The target's surface here poses a mixed chemical problem. Much of it is greasy, built from helices that present aliphatic and aromatic side chains, with a tryptophan and a tyrosine exposed among them. Around this lie polar groups: serines, asparagines, an aspartate and some open backbone. A binder has to cover the greasy part with side chains that fit, and still offer partners to the polar groups that it buries.

The target is a CX domain-containing protein from Caenorhabditis, and the binder is a 63-residue minibinder made of two helices. Every structure and outcome below is computed, not measured: a structure prediction model supplies the effects, and real binding may differ.

Target sequence: MNVSLISVLFFLVTSCEGYRRVHRIRYDSTQLRVYLFSDSNVTSTYFESQAQIYIIKHPTVPITFDNISYYWNGLFQKSEEAEKVCKYGLTELDVELFNARFSNGTNPAALFFECSKWDECCGTKCCNNITGFLVTYGIN
Starting binder sequence: SEAMRRRKERDKLMDQFEVYAKQYQSTRKKLANSGGGDAKRYRKQLRQLKKKMGKLIIQIQAL

Modelled complex:
């Protein structure tokens, strides 16, 4: 392995780790959940409500919000132009999404979506990391 | 649609930023191996590249 491959791997690891620690609190699923569950018309597009549980109607149809397509785990459809795939792992803090069910009764574990190569994965969003690129190229 | 247009324009400016950033990195390497008049020329090029990149950052942040 030459030096440029090691530098790329180091940059990717460092950027992802540091970015998640600093920005995770700002970019949780709150805005996505407000979109999905505040308006019954939106909710009924993606979910059916049975016994106080949200059942995912059409798992292969991504949730589209704020120009991002969110795919349930195992159902991600990569676009031909995709440069970066982001994974958002669901926890109890994601409330309605965490407690949702597929029709077979299992819970979703994550949402998958794409960002441009110039972005970082910021929870459920994409955000720009110009500072990281300045460091990569040694620009003071 | 408007958000998509802004994202595409931002990505275009970021592509240009990368072009200048690679030139900056290359010019730094040349400077490290140079002296005299060549070194002065490379330092001028680095300053010019930083100015161009600074303008791009301002444009990107406005989108």
């Amino acid at each position: 392995m030459n030096v440029s491959l090691i530098s790329v791997l180091f940059f990717l690891v460092t950027s992802c780790e540091g970015y998640r620690r600093v920005h995770r609190i700002r970019y949780d699923s709150t805005q996505l959940r407000v979109y999905l569950f505040s308006d019954s018309n939106v909710t009924s597009t993606y979910f059916e409500s049975q016994a106080q549980i949200y059942i995912i109607k059409h798992p292969t149809v991504p949730i589209t919000f704020d120009n991002i397509s969110y795919y349930w785990n195992g159902l991600f459809q990569k676009s031909e132009e995709a440069e970066k795939v982001c994974k958002y792992g669901l926890t109890e803090l994601d409330v309605e999404l965490f407690n949702a069910r597929f029709s077979n009764g299992t819970n979703p574990a994550a949402l998958f979506f794409e960002c441009s190569k110039w972005d970082e994965c910021c929870g459920t969003k994409c955000c720009n990391n110009i500072t990281g690129f300045l460091v990569t190229y040694g620009i003071n | 649609s408007e958000a998509m247009r802004r994202r595409k324009e931002r990505d275009k400016l970021m592509d240009q930023f990368e072009v200048y950033a690679k030139q900056y990195q290359s010019t730094r390497k040349k400077l490290a191996n140079s002296g005299g008049g060549d070194a002065k020329r490379y330092r001028k090029q680095l300053r010019q590249l930083k100015k161009k990149m600074g303008k791009l950052i301002i444009q990107i942040q406005a989108l």

In the starting model, the binder's helix 1 does most of the work. Its Arg10 forms a salt bridge with the target's Asp119, its Met14 lies against the target's Trp118, Ile130 and Phe133, and a run from Glu18 to Gln25 lines the target's Tyr137. The binder's helix 2 adds Met53, against the target's Ile139, and Ile57, against the target's Ile130. Each step below makes one or more mutations in the parent sequence, which is the best design so far.

Can the Phe17→Met/Tyr24→His variant out-bind the parent sequence?

Result: Yes, it is predicted to, by a plain margin, and it becomes the new parent sequence. Both positions are in helix 1. Phe17 rests on the target's Leu134, whereas Met17 rests on the target's Phe133. Tyr24 packs against the target's Ile139, and His24 only grazes it. Nearby, the binder's Ala21 also reaches Phe133, and its Asp11 gains a hydrogen bond to the target's Ser116. A flexible, greasy methionine probably suits an aromatic neighbor, but this step alone can't divide the credit between the two mutations.

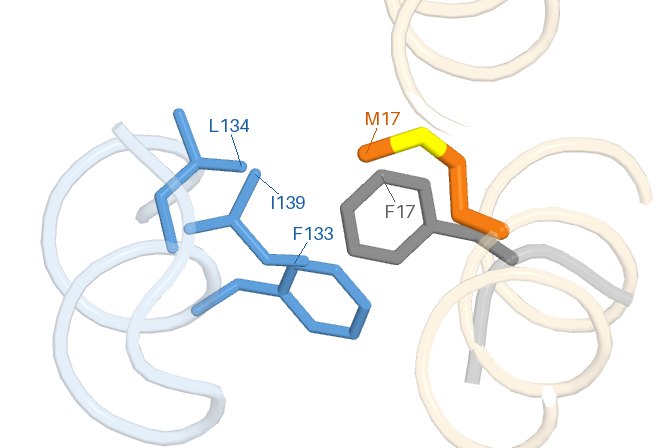
Phe17→Met in close-up, with the old side chain in gray, the new one in orange and the target's Phe133, Leu134 and Ile139 in blue. Each close-up shows one of several predicted models, with close polar atoms joined by dashes; a bond that most other predictions lack is treated as absent in the text.

Does the Met17→Phe/Arg28→Lys/Ile58→Val variant lose affinity for the target?

Result: Yes, a large loss is predicted, so the parent sequence stays. Phe17 touches the target's Phe133 and Tyr137, yet the binder's Ala21 loses Phe133 and its Ile57 loses Ile130. Lys28, near the end of helix 1, has no steady contact, where Arg28 had hydrogen-bonded to the target's backbone at Tyr137 and Gly138. Residue 58, in helix 2, has no steady contact either way. One possible reading is that the bulky, rigid ring at 17 displaces its neighbors, but three mutations are mixed here.

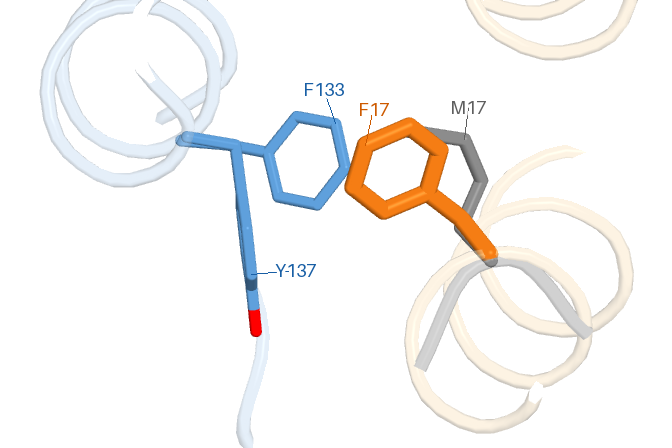
Met17→Phe in close-up, with the old binder laid onto the new pose and the target's Phe133 and Tyr137 shown.

Would the Asp11→Arg/Lys50→Leu variant be a stronger or a weaker candidate for binding the target?

Result: Weaker, by prediction, and plainly so; the parent sequence is kept. Asp11, in helix 1, hydrogen-bonds to the target's Ser116 and lies on its Trp118. Arg11 gives up both and forms a salt bridge with the target's Glu83 instead. In helix 2, Lys50 hydrogen-bonds to the target's backbone at Asn140, while Leu50 merely brushes Ile139. Leucine has no polar group to replace that bond, which may be part of the cost. The share of each mutation is unknown.

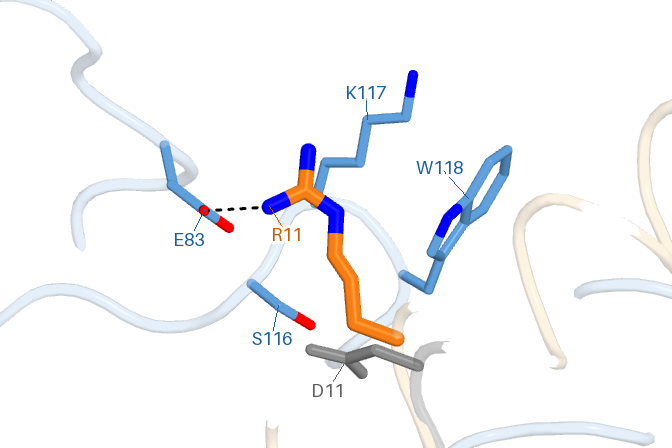
Asp11→Arg in close-up, with the target's Glu83, Ser116, Lys117 and Trp118.

Does Met14→Leu/Lys22→Arg reduce binding to the target?

Result: Yes, a large reduction is predicted, and the parent sequence stands. Met14 sits mid-helix 1 against the target's Trp118 and Phe133, while Lys22, two turns on, only skims Tyr137. For the variant, the model settles on no reliable placement, so there are no new contacts to interpret. Both mutations keep the general character of the side chain, greasy for greasy and positive for positive. The heavier contacts of Met14 make it the likelier culprit, but that is a suspicion, as the two were not separated.

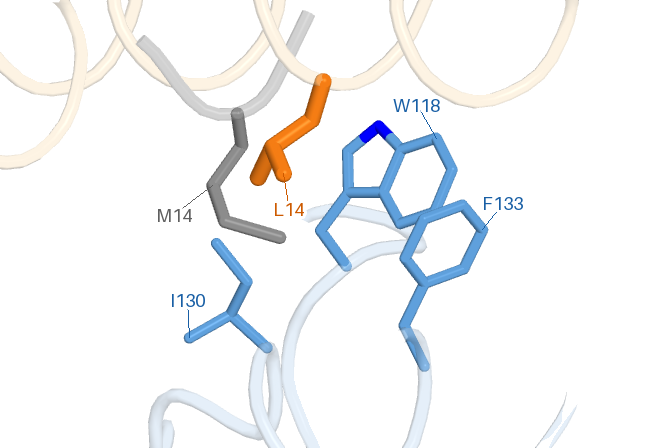
Met14→Leu in close-up, with the target's Trp118, Ile130 and Phe133.

Would you please tell me where the His24→Tyr/Arg28→Lys variant stands relative to the parent sequence in terms of binding the target?

Result: About level with it, according to the prediction, so the parent sequence is unchanged. Tyr24 packs on the target's Ile139, which His24 only grazes. Lys28 keeps the hydrogen bond to the target's backbone at Gly138 but drops the one at Tyr137. Lysine and arginine share a positive charge, which may be why so little is lost. A small gain at one position could also be hiding a small loss at the other.

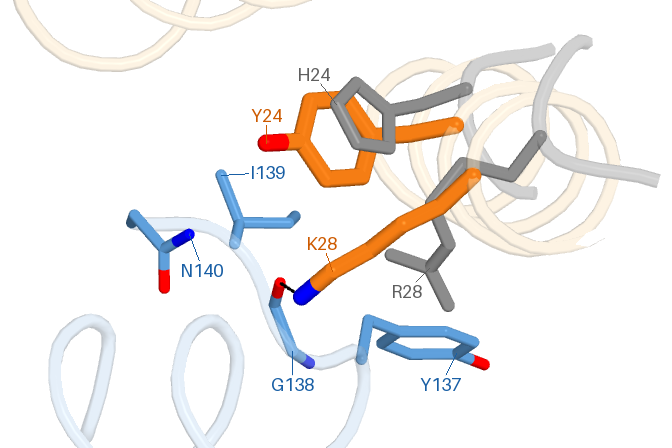
Arg28→Lys and His24→Tyr in close-up, with the target's Tyr137, Gly138, Ile139 and Asn140.

Can the Met4→Ala/His24→Tyr/Gln61→Asn variant out-bind the parent sequence?

Result: No, the prediction is roughly a tie, and the parent sequence remains. Near the start of helix 1, Met4 and Ala4 alike only skim the target's Asn67. Tyr24 again packs on the target's Ile139, though the binder's Arg28 loses its bond to the backbone at Tyr137. Near the end of helix 2, Gln61 has no steady contact and Asn61 just reaches Ile130. With such light contacts at 4 and 61, a small effect is unsurprising.

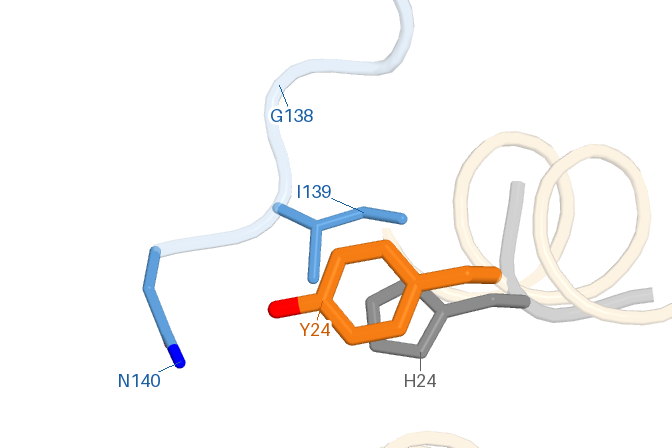
His24→Tyr in close-up, with the target's Gly138, Ile139 and Asn140.

Does the Arg28→Lys variant lose affinity for the target?

Result: No, affinity is predicted to hold at about the same level, and the parent sequence is retained. This mutation is now on its own. Arg28 hydrogen-bonds to the target's backbone at both Tyr137 and Gly138; Lys28 keeps only the Gly138 bond. The retained positive charge and the one remaining bond seem to be enough at this edge of the interface.

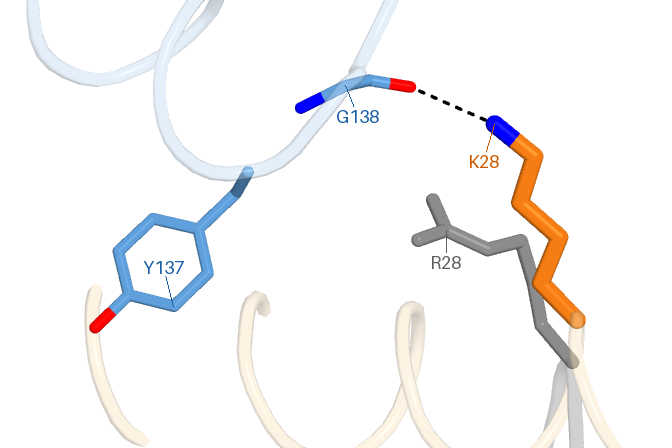
Arg28→Lys in close-up, with the target's Tyr137 and Gly138.

Would the Arg28→Lys/Ile58→Val variant be a stronger or a weaker candidate for binding the target?

Result: Neither; it is predicted to be about equivalent, and the parent sequence carries on. Lys28 again holds the target's backbone at Gly138 alone, and residue 58 has no steady contact as isoleucine or as valine. This pair also appeared in the second step, together with Met17→Phe and in the same parent sequence. There the predicted loss was large; here there is none. The difference points to Phe17 as the source of that loss.

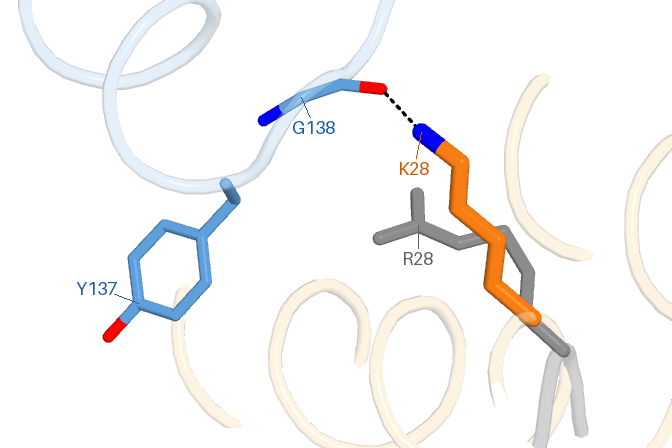
Arg28→Lys in close-up, with the target's Tyr137 and Gly138, here in the variant that also carries Ile58→Val.

Does Gln61→Met reduce binding to the target?

Result: No, it is predicted to increase it, by a plain margin, and the variant becomes the parent sequence. Gln61, near the end of helix 2, has no steady contact, and Met61 only grazes the target's Asn128. More changes elsewhere: the binder's Arg10 gains a hydrogen bond to Asn128, its Glu18 packs on Tyr137, and its Lys50 packs on Ile6. A greasier residue may suit this mostly greasy region, but the light touch of Met61 doesn't by itself explain the gain.

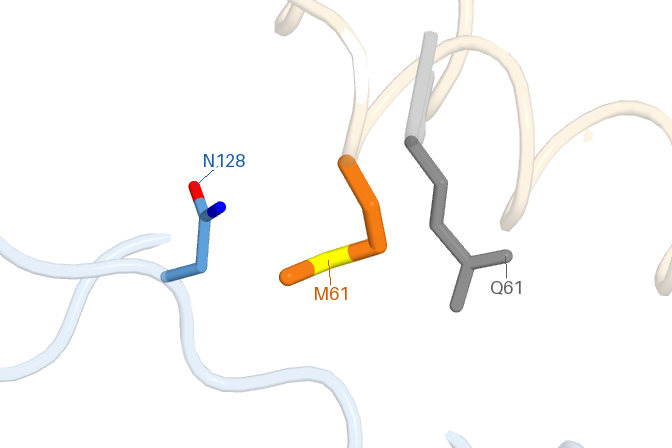
Gln61→Met in close-up, with the target's Asn128.

Would you please tell me where the Met4→His/Arg47→Pro/Ile58→Tyr variant stands relative to the parent sequence in terms of binding the target?

Result: Ahead of it, by a plain predicted margin, so this variant becomes the parent sequence. In helix 1, Met4 packs on the target's Asn67; His4 does so too and adds a hydrogen bond, as a polar ring can. In helix 2, Arg47 has no steady contact and Pro47 just touches Val3. Ile58 packs on the target's Leu9, whereas Tyr58 lightly touches Met1 and Leu9. The binder's Lys51 also comes to rest on Ile6. The three contributions can't be told apart.

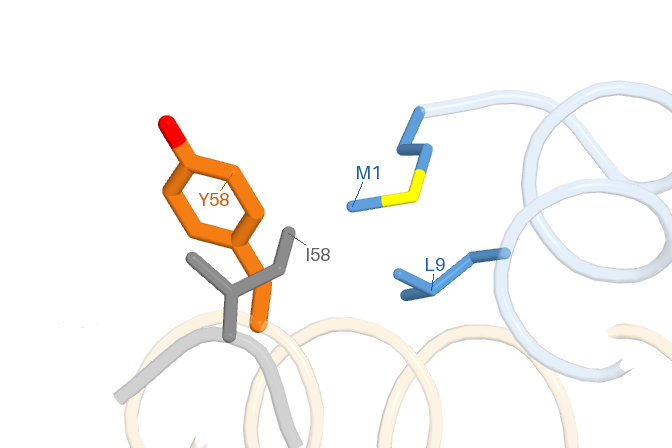
Ile58→Tyr in close-up, with the target's Met1 and Leu9.

Can the Ile57→Arg variant out-bind the parent sequence?

Result: No, it is predicted to fall far short, and the parent sequence is kept. Ile57, in helix 2, sits among the target's Leu9, Phe10 and Ile130. Arg57 leaves all three for Ile139 and Asn140, with a hydrogen bond to the backbone of Asn140, and the whole binder shifts. Met17 and Ala21 lose the target's Phe133 along the way. The likely reason is that a charged side chain is a poor substitute in a greasy pocket, and one new hydrogen bond doesn't make up for it.

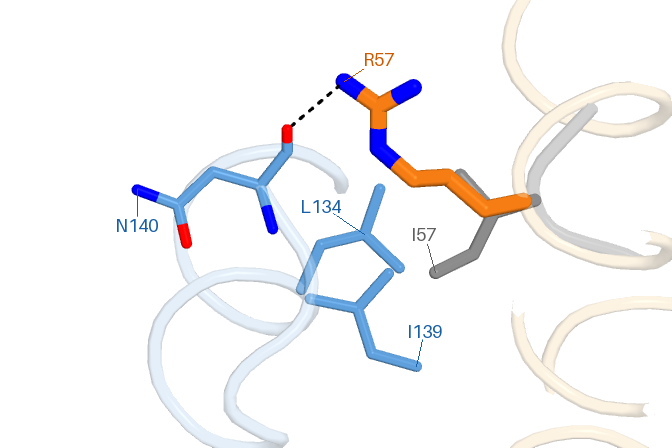
Ile57→Arg in close-up, with the old binder laid onto the new pose and the target's Leu134, Ile139 and Asn140 shown.

Does the His24→Tyr/Arg28→Lys/Pro47→Arg variant lose affinity for the target?

Result: Yes, a plain loss is predicted, and the parent sequence stays. Tyr24 packs on the target's Ile139, Lys28 keeps only the Gly138 backbone bond, and Arg47 loses the light touch on Val3. The binder's Arg10 gains a hydrogen bond to Ser116, while its Lys50 loses one to Ser7. The first two mutations were neutral together in an earlier parent sequence, so either Arg47 or the changed background could be responsible. The contacts don't decide between them.

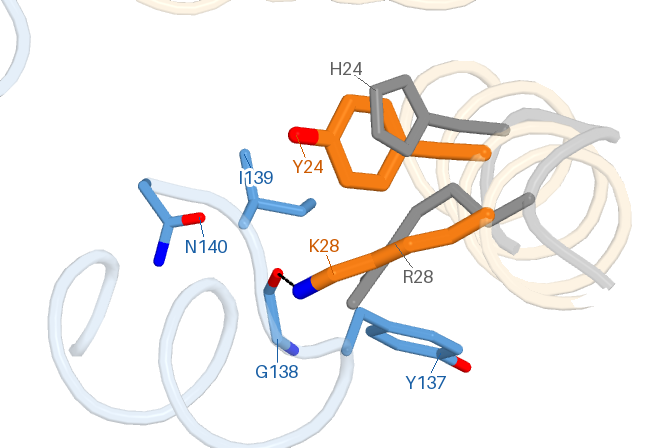
Arg28→Lys and His24→Tyr in close-up, with the target's Tyr137, Gly138, Ile139 and Asn140, here in the variant that also carries Pro47→Arg.

Would the His24→Tyr variant be a stronger or a weaker candidate for binding the target?

Result: Weaker, the model suggests, by a plain margin, so His24 remains in the parent sequence. Alone, Tyr24 still gains its packing on the target's Ile139. Against that, the binder's Arg28 loses the backbone bond at Tyr137, and its Lys50 loses both the hydrogen bond to Ser7 and its packing on Phe10. The larger tyrosine may cost its neighbors more than it earns. In this background, then, the mutation is enough to do harm without Arg47.

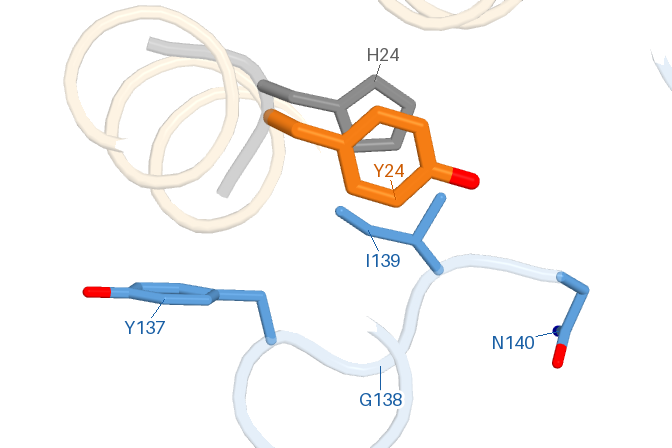
His24→Tyr in close-up, with the target's Tyr137, Gly138, Ile139 and Asn140.

Does Gln25→Glu reduce binding to the target?

Result: Yes, a large reduction is predicted, and the parent sequence is unchanged. Gln25, in helix 1, packs on the target's Tyr137, while Glu25 hardly meets it. The two side chains are nearly the same size, so the new negative charge is the likely cause: it prefers water to a place against an aromatic ring.

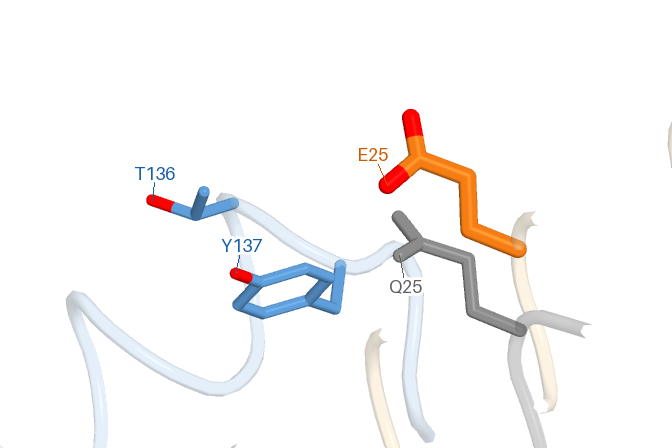
Gln25→Glu in close-up, with the target's Thr136 and Tyr137.

Would you please tell me where the Asp11→Ser/Glu18→Ile/Tyr58→Pro variant stands relative to the parent sequence in terms of binding the target?

Result: Far behind it, by prediction, and the parent sequence holds. Ser11 swaps the target's Ser116 and Trp118 for a hydrogen bond to Glu83. Ile18 still packs on Trp118 and adds Phe133, but loses Tyr137, including the hydrogen bond that Glu18 made. Pro58 has no steady contact. The pose shifts, and the binder's Arg10 loses its bond to Asn128. Losing two acidic side chains and their hydrogen bonds probably contributes, though no single mutation can be blamed.

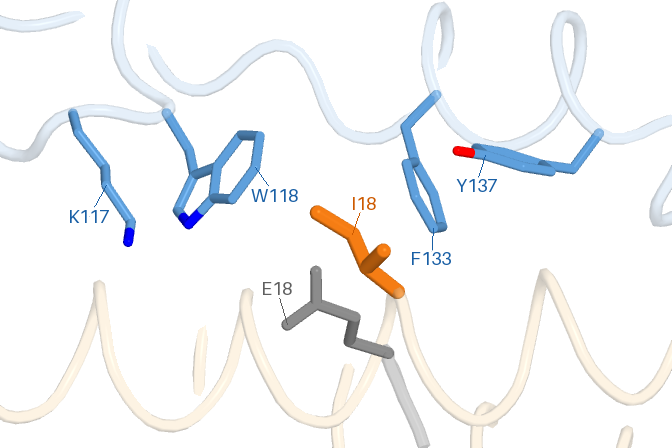
Glu18→Ile in close-up, with the target's Lys117, Trp118, Phe133 and Tyr137.

Can the Arg10→Ala/Gly54→Leu/Ile60→Leu variant out-bind the parent sequence?

Result: No, it is expected to fall far short, and the parent sequence is kept. Arg10 has a salt bridge with the target's Asp119 and a hydrogen bond to Asn128; Ala10 has neither. In helix 2, Gly54 lies close to Met1, Ile6, Leu9 and Phe10, and Leu54 packs instead on Met1, Leu5 and Val8. Leu60 packs on Ile130, which Ile60 only grazes. The binder shifts, and Lys50 loses Ile6, Ser7 and Phe10. Alanine cannot replace arginine's charge, and leucine adds bulk where glycine had none; either could matter.

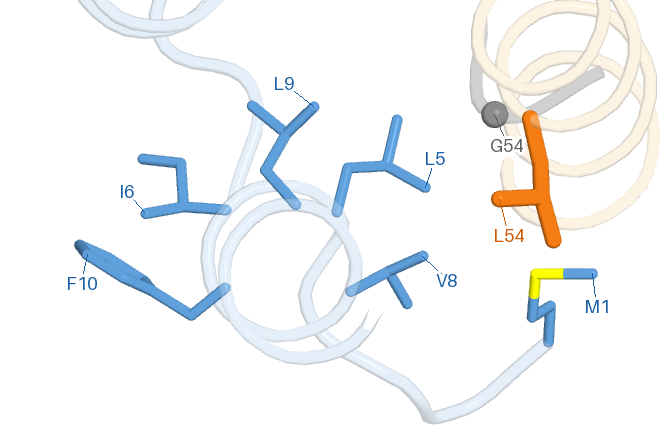
Gly54→Leu in close-up, with the target's Met1, Leu5, Ile6, Val8, Leu9 and Phe10.

Does the His4→Leu/Tyr58→Val variant lose affinity for the target?

Result: Yes, a plain loss is predicted, and the parent sequence stays as it was. Leu4 still packs on the target's Asn67 but loses the hydrogen bond, since its side chain is purely greasy. Val58 packs on Leu9, where Tyr58 lightly touches both Met1 and Leu9. The missing hydrogen bond is a reasonable suspect, but the two mutations came together.

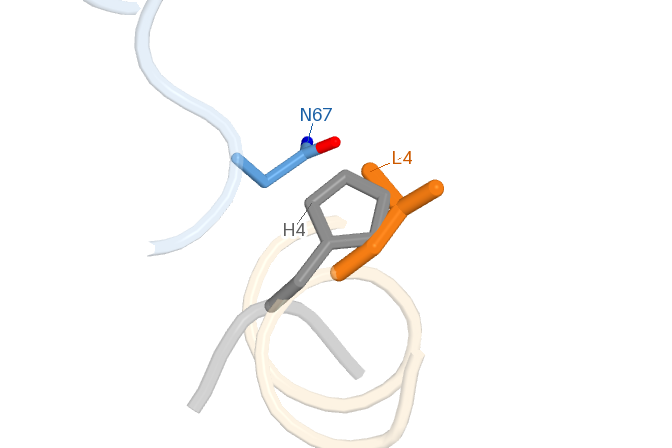
His4→Leu in close-up, with the target's Asn67.

The best design overall is therefore the parent sequence set at the tenth step. It carries Met4→His, Phe17→Met, Tyr24→His, Arg47→Pro, Ile58→Tyr and Gln61→Met, and it is predicted to bind far better than the starting design.

Final binder sequence: SEAHRRRKERDKLMDQMEVYAKQHQSTRKKLANSGGGDAKRYRKQLPQLKKKMGKLIYQIMAL

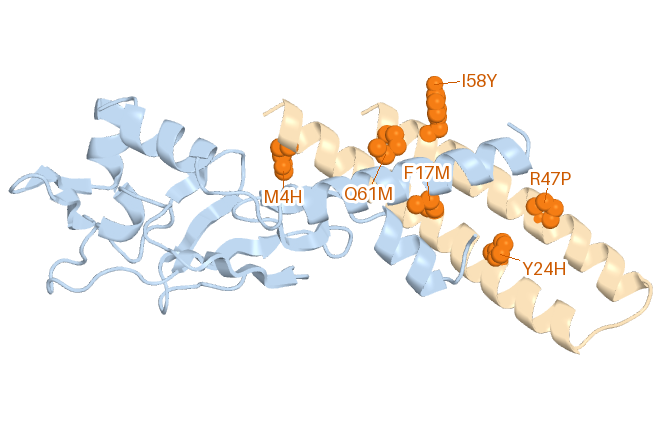
The whole final complex, with the target in pale blue, the binder in pale orange and the side chains that differ from the start as orange spheres.

What does this target want from a binder? The predictions favor greasy side chains of the right shape at the center. Position 57 needs an aliphatic residue against the target's Leu9, Phe10 and Ile130, and a charge there is costly. Position 17 favors methionine over phenylalanine beside Phe133. Methionine also looks best at 14, although leucine was tried only alongside another mutation. At 61, methionine is favored over glutamine.

Around that center, polar partners matter. Gln25 should stay uncharged against Tyr137. Arg10, facing Asp119 and Asn128, and Asp11, facing Ser116 and Trp118, are best kept, as is Lys50, which reaches Ser7 and the backbone of Asn140; each was replaced only within losing combinations, so their separate worth is unproven. The same doubt covers His4 at Asn67, and Pro47 and Tyr58 near the target's first helix. Position 28 is tolerant, with arginine and lysine about equal. Position 24 depends on its background: tyrosine was harmless early on, but histidine is favored in the final design. Above all, the predictions advise against putting charge into the greasy pocket, and against judging a mutation by its own new contacts while its neighbors lose theirs.